The target is a nitroreductase family deazaflavin-dependent oxidoreductase from Microbispora.

Target sequence: MARRSRLFNLAIKCICDWHVRTYRRTGGRRPATMRGIPVLLLTTRGRRTGLPRTRPVGYGRDGRRFVVIASNGGDDATPAWWLNLRHDPVAEIEVGGAGGLTALKVRAVEATGEEYERLWRMMSRRHPVYEGYKGMTPRHIPVVVLDPLDALPA

Starting minibinder: SDREIERRLAELLYRLLRRLIEGNTDAATVREIYELIAQIDALLEEAERRGINYDDLREDLVRLIDSGDYSDEQQRRLEELFGYFLRQ

In silico complex, binder last:
């Protein structure tokens, strides 16, 4: 068990390193999606270390806001990036577009009530994989809104 | 040497990635995947005994992945695989 976990953890780190570096180098064109879901790079502060942690996350748009699902692929465990955001809700995203890579500061807010239901429906209609994840775990899967703060200087 | 272990790990991990994105499910490919996993596991055990830092391995693997030539289908499979591993 511990040896398999170490192999998978190493693979995850290598994949993340490649994705982050390539996404930045290509202006977000490659890889543009994961499992058919458009991706952005999310940088949070590690809740234990205080150091920045960057990883790709699938997203959707709700006007000017970005929507991410803390599904962790249907795992019972909460993804580290959401735990980090609960500790420090100010984060950075990098997202590709026609003009290249855009970097934004955002504030994370968990959607609740009717907003949760609306955003879940929006995301799962586009990406049915999220309904599959819901069936894989008894954990409530958070819907997280990343609300842009002031635009970064040009 | 420590450098040799790191380079071999990067090469084996890249070979495993290539087999996973080829989309071939025949018995020979599955056997090769299991053999690669076994070799990687053995080298990881040796690396742990030596206290090897994986930073150079990660850099070498990134360079290998970047140097690869991928069909459109392989690129799609790579994106599917990476999304699965990163728990999207």
């Amino acid at each position: 068990m511990a040896r398999r976990s170490r192999l998978f953890n190493l693979a995850i780190k290598c994949i993340c390193d490649w994705h982050v570096r390539t996404y930045r180098r290509t202006g977000g064109r490659r890889p543009a999606t994961m499992r058919g879901i458009p991706v952005l790079l999310l940088t949070t502060r590690g809740r234990r270390t205080g150091l920045p942690r960057t990883r790709p996350v699938g997203y959707g748009r709700d006007g000017r806001r970005f929507v991410v699902i803390a599904s962790n692929g249907g795992d019972d465990a909460t993804p580290a990036w959401w735990l980090n955001l609960r500790h420090d809700p100010v984060a950075e995203i990098e997202v590709g577009g026609a003009g290249g890579l855009t970097a934004l500061k955002v504030r994370a807010v968990e959607a609740t009530g009717e907003e949760y239901e609306r955003l879940w429906r929006m995301m799962s209609r586009r990406h049915p994989v999220y309904e599959g994840y819901k069936g894989m775990t008894p954990r409530h899967i958070p819907v997280v809104v990343l609300d842009p703060l002031d635009a970064l200087p040009a | 040497s420590d450098r040799e272990i790191e380079r071999r790990l990067a090469e084996l991990l890249y070979r495993l990635l290539r087999r996973l994105i080829e989309g071939n499910t025949d018995a020979a490919t599955v056997r090769e995947i299991y053999e690669l996993i076994a070799q990687i596991d053995a080298l990881l055990e040796e690396a742990e005994r030596r206290g090897i830092n994986y930073d150079d391995l990660r850099e070498d693997l990134v360079r290998l992945i970047d140097s690869g030539d991928y069909s459109d289908e392989q690129q799609r499979r790579l994106e599917e695989l990476f999304g699965y591993f990163l728990r999207q």

None of these binders was made or assayed; all structures and effects on binding are predictions.

Binder R87 lies against target N72, shares a backbone hydrogen bond with G73 and forms a salt bridge with D75. What does R87M do?

It brings a predicted loss, and the starting design remains the parent sequence. The variant has no reliable modelled placement, though removing the charge that pairs with target D75 may contribute.

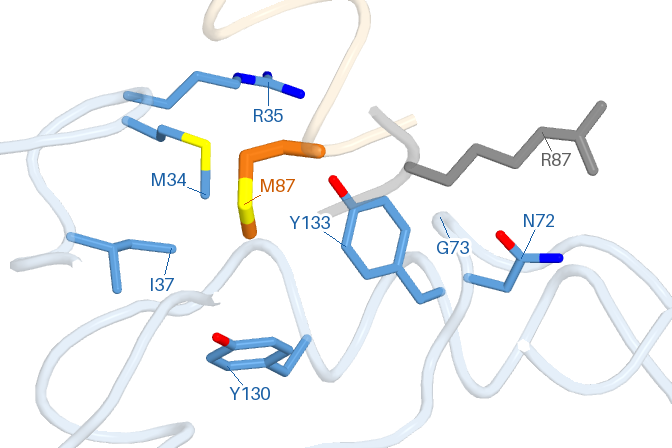
R87M near target M34, N72 and G73, with the old side chain gray, the new one orange and target residues blue. In every panel, a dashed line is a polar contact in that particular model; a bond that most other predictions lack is treated as absent in the text.

In the binder's fourth helix, Q75 rests against target R30. How does Q75R fare?

It is far inferior by the score. Its contacts are uncertain, but the two arginines may repel each other.

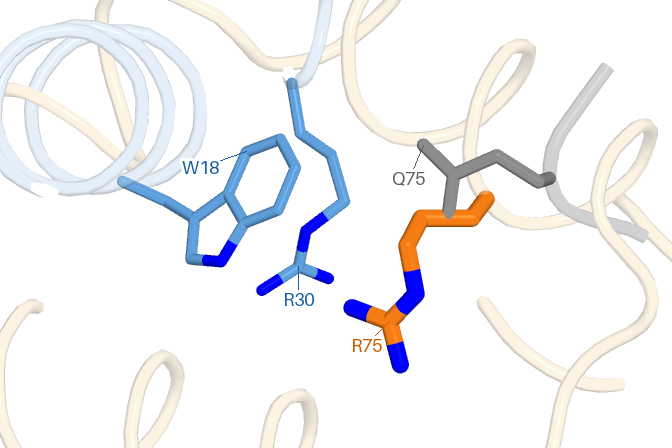
Q75R overlaid on the parent's pose, beside target W18 and R30.

L13, in the binder's first helix, only grazes target L7 and L10. What follows from L13M?

A predicted gain follows, and this becomes the parent sequence. M13 packs against target L7, L10 and A11. Binder I37 and I40 also reach target L7, while binder L44 picks up target R6. The longer, flexible methionine probably fills this hydrophobic patch more fully.

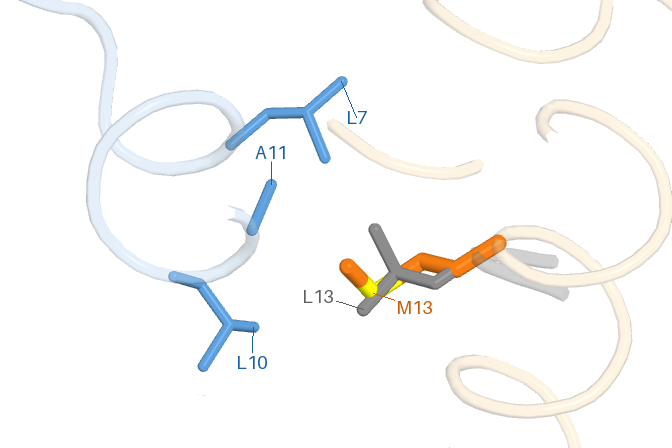
L13M with target L7, L10 and A11.

Binder F82, in the fourth helix, sits against target I15 and W18. What is the effect of F82H?

The predicted loss is large, with no dependable binding geometry. Histidine keeps a ring, but a smaller, more polar one that likely suits these nonpolar neighbours poorly.

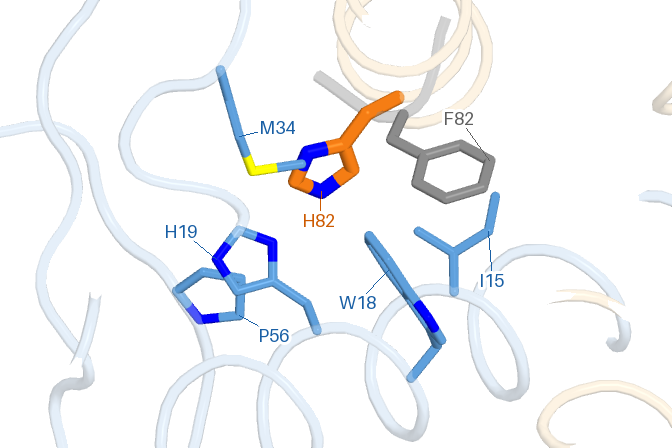
F82H overlaid on the parent's pose, near target I15, W18 and H19.

E45, in the binder's second helix, now just brushes target R6. How does E45Y compare?

By the score it is far inferior, and its placement is unresolved. So light a contact explains little, although a negative charge near R6 may matter.

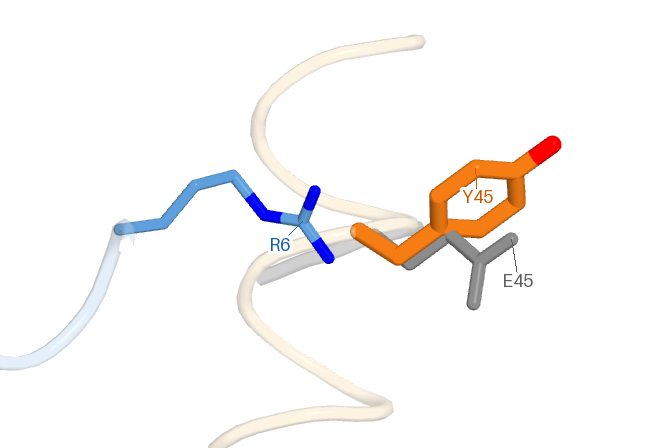
E45Y overlaid on the parent's pose, beside target R6.

From the third helix, binder R58 lies along target L10, K13 and C14 and forms a salt bridge with D17. What happens with R58Q?

The trial gives a large predicted loss and no trustworthy pose. Shorter and neutral, glutamine cannot keep the salt bridge and probably covers less of the target helix.

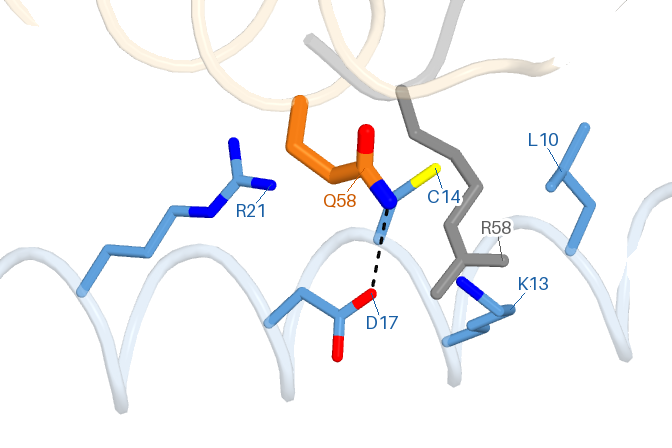
R58Q with target L10, K13, C14 and D17.

What if that same arginine, paired with target D17, becomes hydrophobic through R58I?

This variant is also far inferior by the score and cannot be placed reliably. Nonpolar bulk alone seems a poor substitute for arginine's reach and charge.

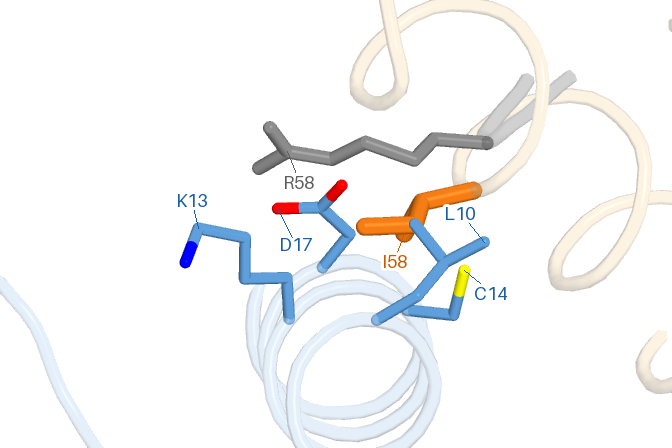
R58I overlaid on the parent's pose, near target L10, K13, C14 and D17.

Binder L44, in the second helix, contacts target R6 and L7. In the third, R58 pairs with target D17, while binder R63 has no lasting target contact. What do L44G, R58L and R63Q do together?

They produce a large predicted loss and leave the interface uncertain. Glycine removes a packing side chain and may loosen the helix, and leucine cannot form the salt bridge, but the blame cannot be assigned to one mutation.

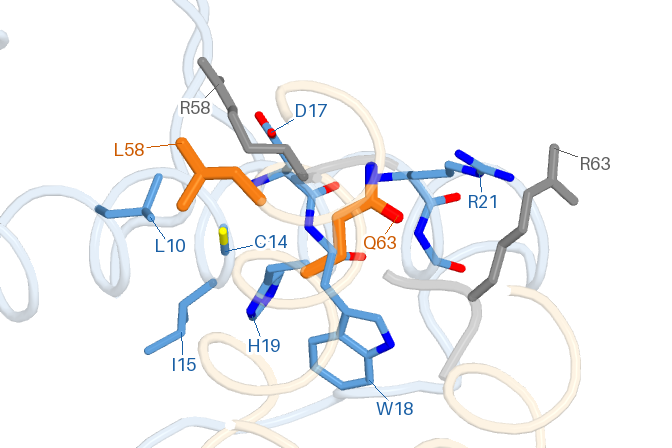
R58L and R63Q overlaid on the parent's pose, near target C14, D17, W18 and R21.

F82L replaces the binder's ring against target I15 and W18 with an aliphatic side chain. How does it rank?

It is far inferior by the score, without a well-defined pose. Taken with F82H, this suggests that the site needs phenylalanine's size or flat face as well as its hydrophobicity.

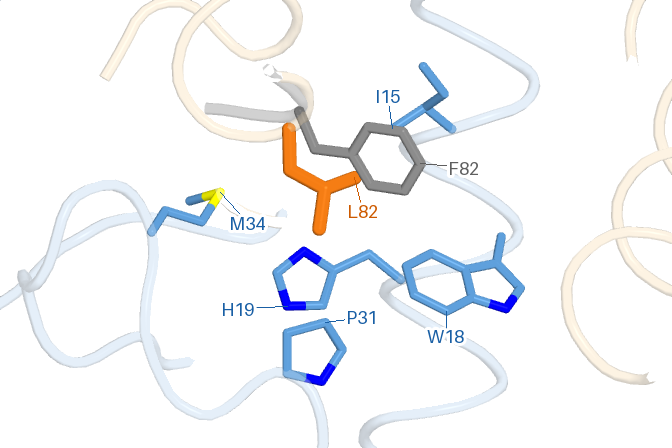
F82L with target I15, W18, H19 and M34.

Binder R63 has no regular partner on the target. What comes of R63Y?

The result is a large predicted loss, with no convincing placement. The parent's contacts do not explain it.

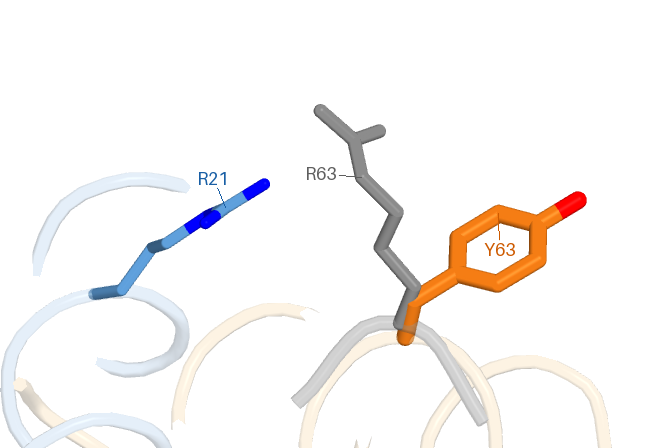
R63Y overlaid on the parent's pose, near target R21.

L57, in the binder's third helix, leans on target L10. What does L57K do?

It leaves the design far inferior by the score. New contacts cannot be assigned, but a charge against this nonpolar patch is probably costly.

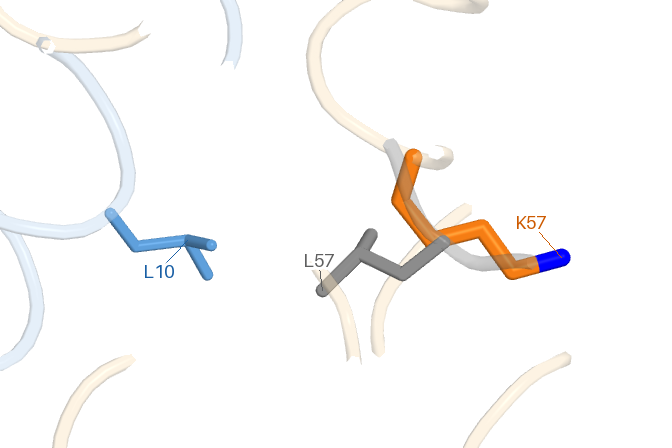
L57K overlaid on the parent's pose, beside target L10.

Binder L57 touches target L10, binder R58 pairs with target D17, and E79 in the binder's fourth helix meets target P31. How does the combination L57F, R58I and E79D fare?

It yields a predicted loss. F57 contacts target L10 and C14, and I58 touches target K13, C14 and D17 without a salt bridge. D79 hydrogen-bonds to target T33 and the backbone of M34, R35 and G36. Meanwhile, binder M13 loses target L10 and binder L78 loses target W18. The setback is smaller than with R58I alone, so one or both of the other mutations may partly compensate.

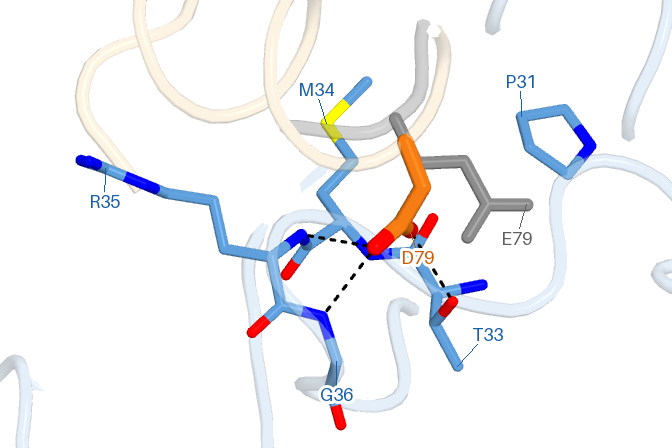
E79D with target P31, T33, M34, R35 and G36.

Binder D66, in the third helix, forms salt bridges with target R25 and R30. What is the outcome of D66N?

A large predicted loss results, and the pose is in doubt. Asparagine is nearly the same size, which points to the negative charge as the important feature.

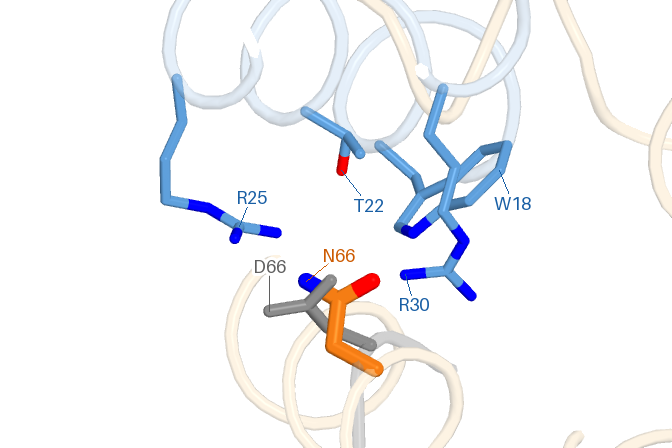
D66N overlaid on the parent's pose, near target W18, T22, R25 and R30.

The parent sequence still carries only L13M. Its F85, in the fourth helix, contacts target F8, A11, I12 and I15. How does F85I compare?

It is superior by the score and is carried forward. I85 keeps the same partners, while binder L86 gains target I12 and gives up C16. The smaller, branched side chain may let the helices fit together more comfortably.

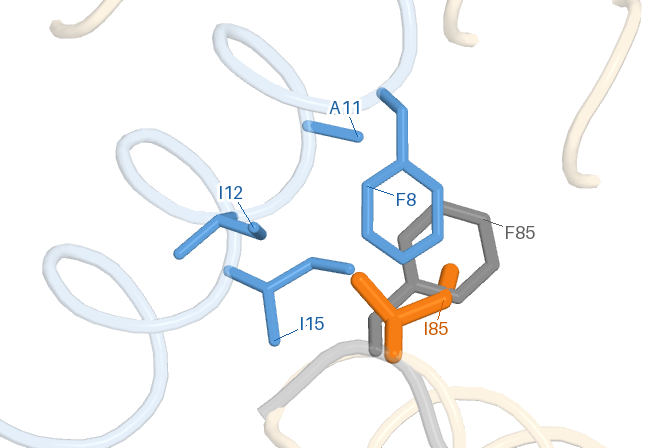
F85I with target F8, A11, I12 and I15.

Binder L9, in the first helix, has no consistent target contact, and binder E45 skims target R6. Binder R87 engages target N72, G73 and D75 but lies near the like-charged target R4. What do L9I, E45Q and R87M do together?

They give a predicted gain, and all three enter the parent sequence. I9 and Q45 lightly touch target L10 and R6, respectively, while M87 settles against target M34, R35, I37 and Y133. Binder D66 adds a hydrogen bond to target W18, and binder E79 a salt bridge to target R30. Binder L86 trades target P56 for C16, and binder E80 and Q88 lose target R35 and M34, respectively.

Hydrophobic packing and relief from repulsion may help. Yet R87M alone was a predicted loss in the starting design, so its effect seems to depend on the surrounding sequence, and no single mutation earns the credit.

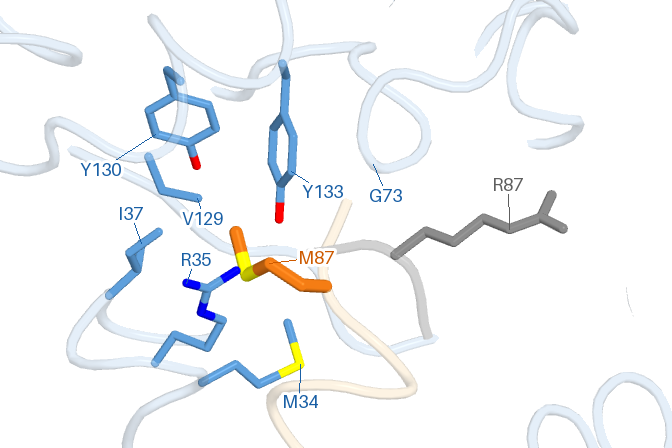
R87M with target M34, R35, I37 and Y133.

V62, in the binder's third helix, nestles against target D17, W18 and R21. What happens with V62R?

The variant is far inferior by the score, with no reliable pose, and is dropped. Although target D17 offers an opposite charge, arginine probably crowds W18 or repels R21.

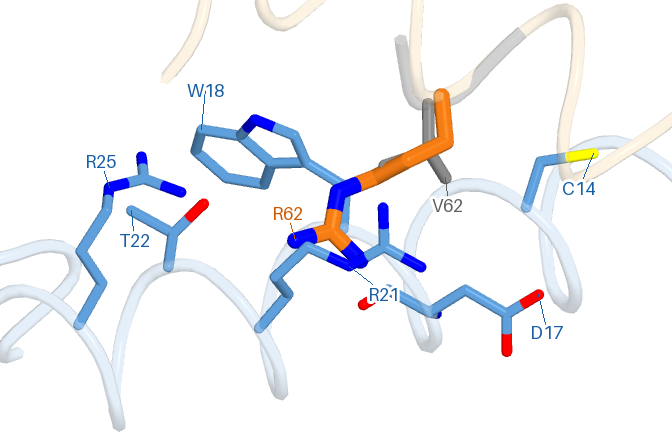
V62R overlaid on the parent's pose, near target D17, W18 and R21.

The best design in the series carries L9I, L13M, E45Q, F85I and R87M, and is far superior to the start by the score.

Its sequence: SDREIERRIAELMYRLLRRLIEGNTDAATVREIYELIAQIDALLQEAERRGINYDDLREDLVRLIDSGDYSDEQQRRLEELFGYILMQ

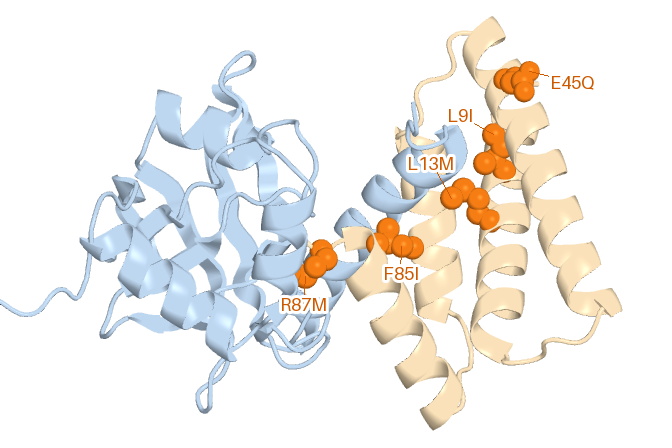
The final complex, with the target pale blue, the binder pale orange and side chains that differ from the start as orange spheres.

The predictions favor a binder that covers the target's helical face from L7 to W18 with well-fitted nonpolar side chains. On the binder, that means methionine at 13 and leucine at 57 beside target L10, compact valine at 62 and phenylalanine at 82 against target W18, and isoleucine at 85 beside target F8, I12 and I15. Binder M87 extends the packing to target M34 and Y133, though it is favored only alongside other mutations.

Around this core, the predictions favor complementary charges, especially binder R58 for target D17 and binder D66 for target R25. They disfavor neutralizing either of these binder residues, adding positive charge at binder 57, 62 or 75, shrinking the side chain at 82, and placing tyrosine at 45 or 63.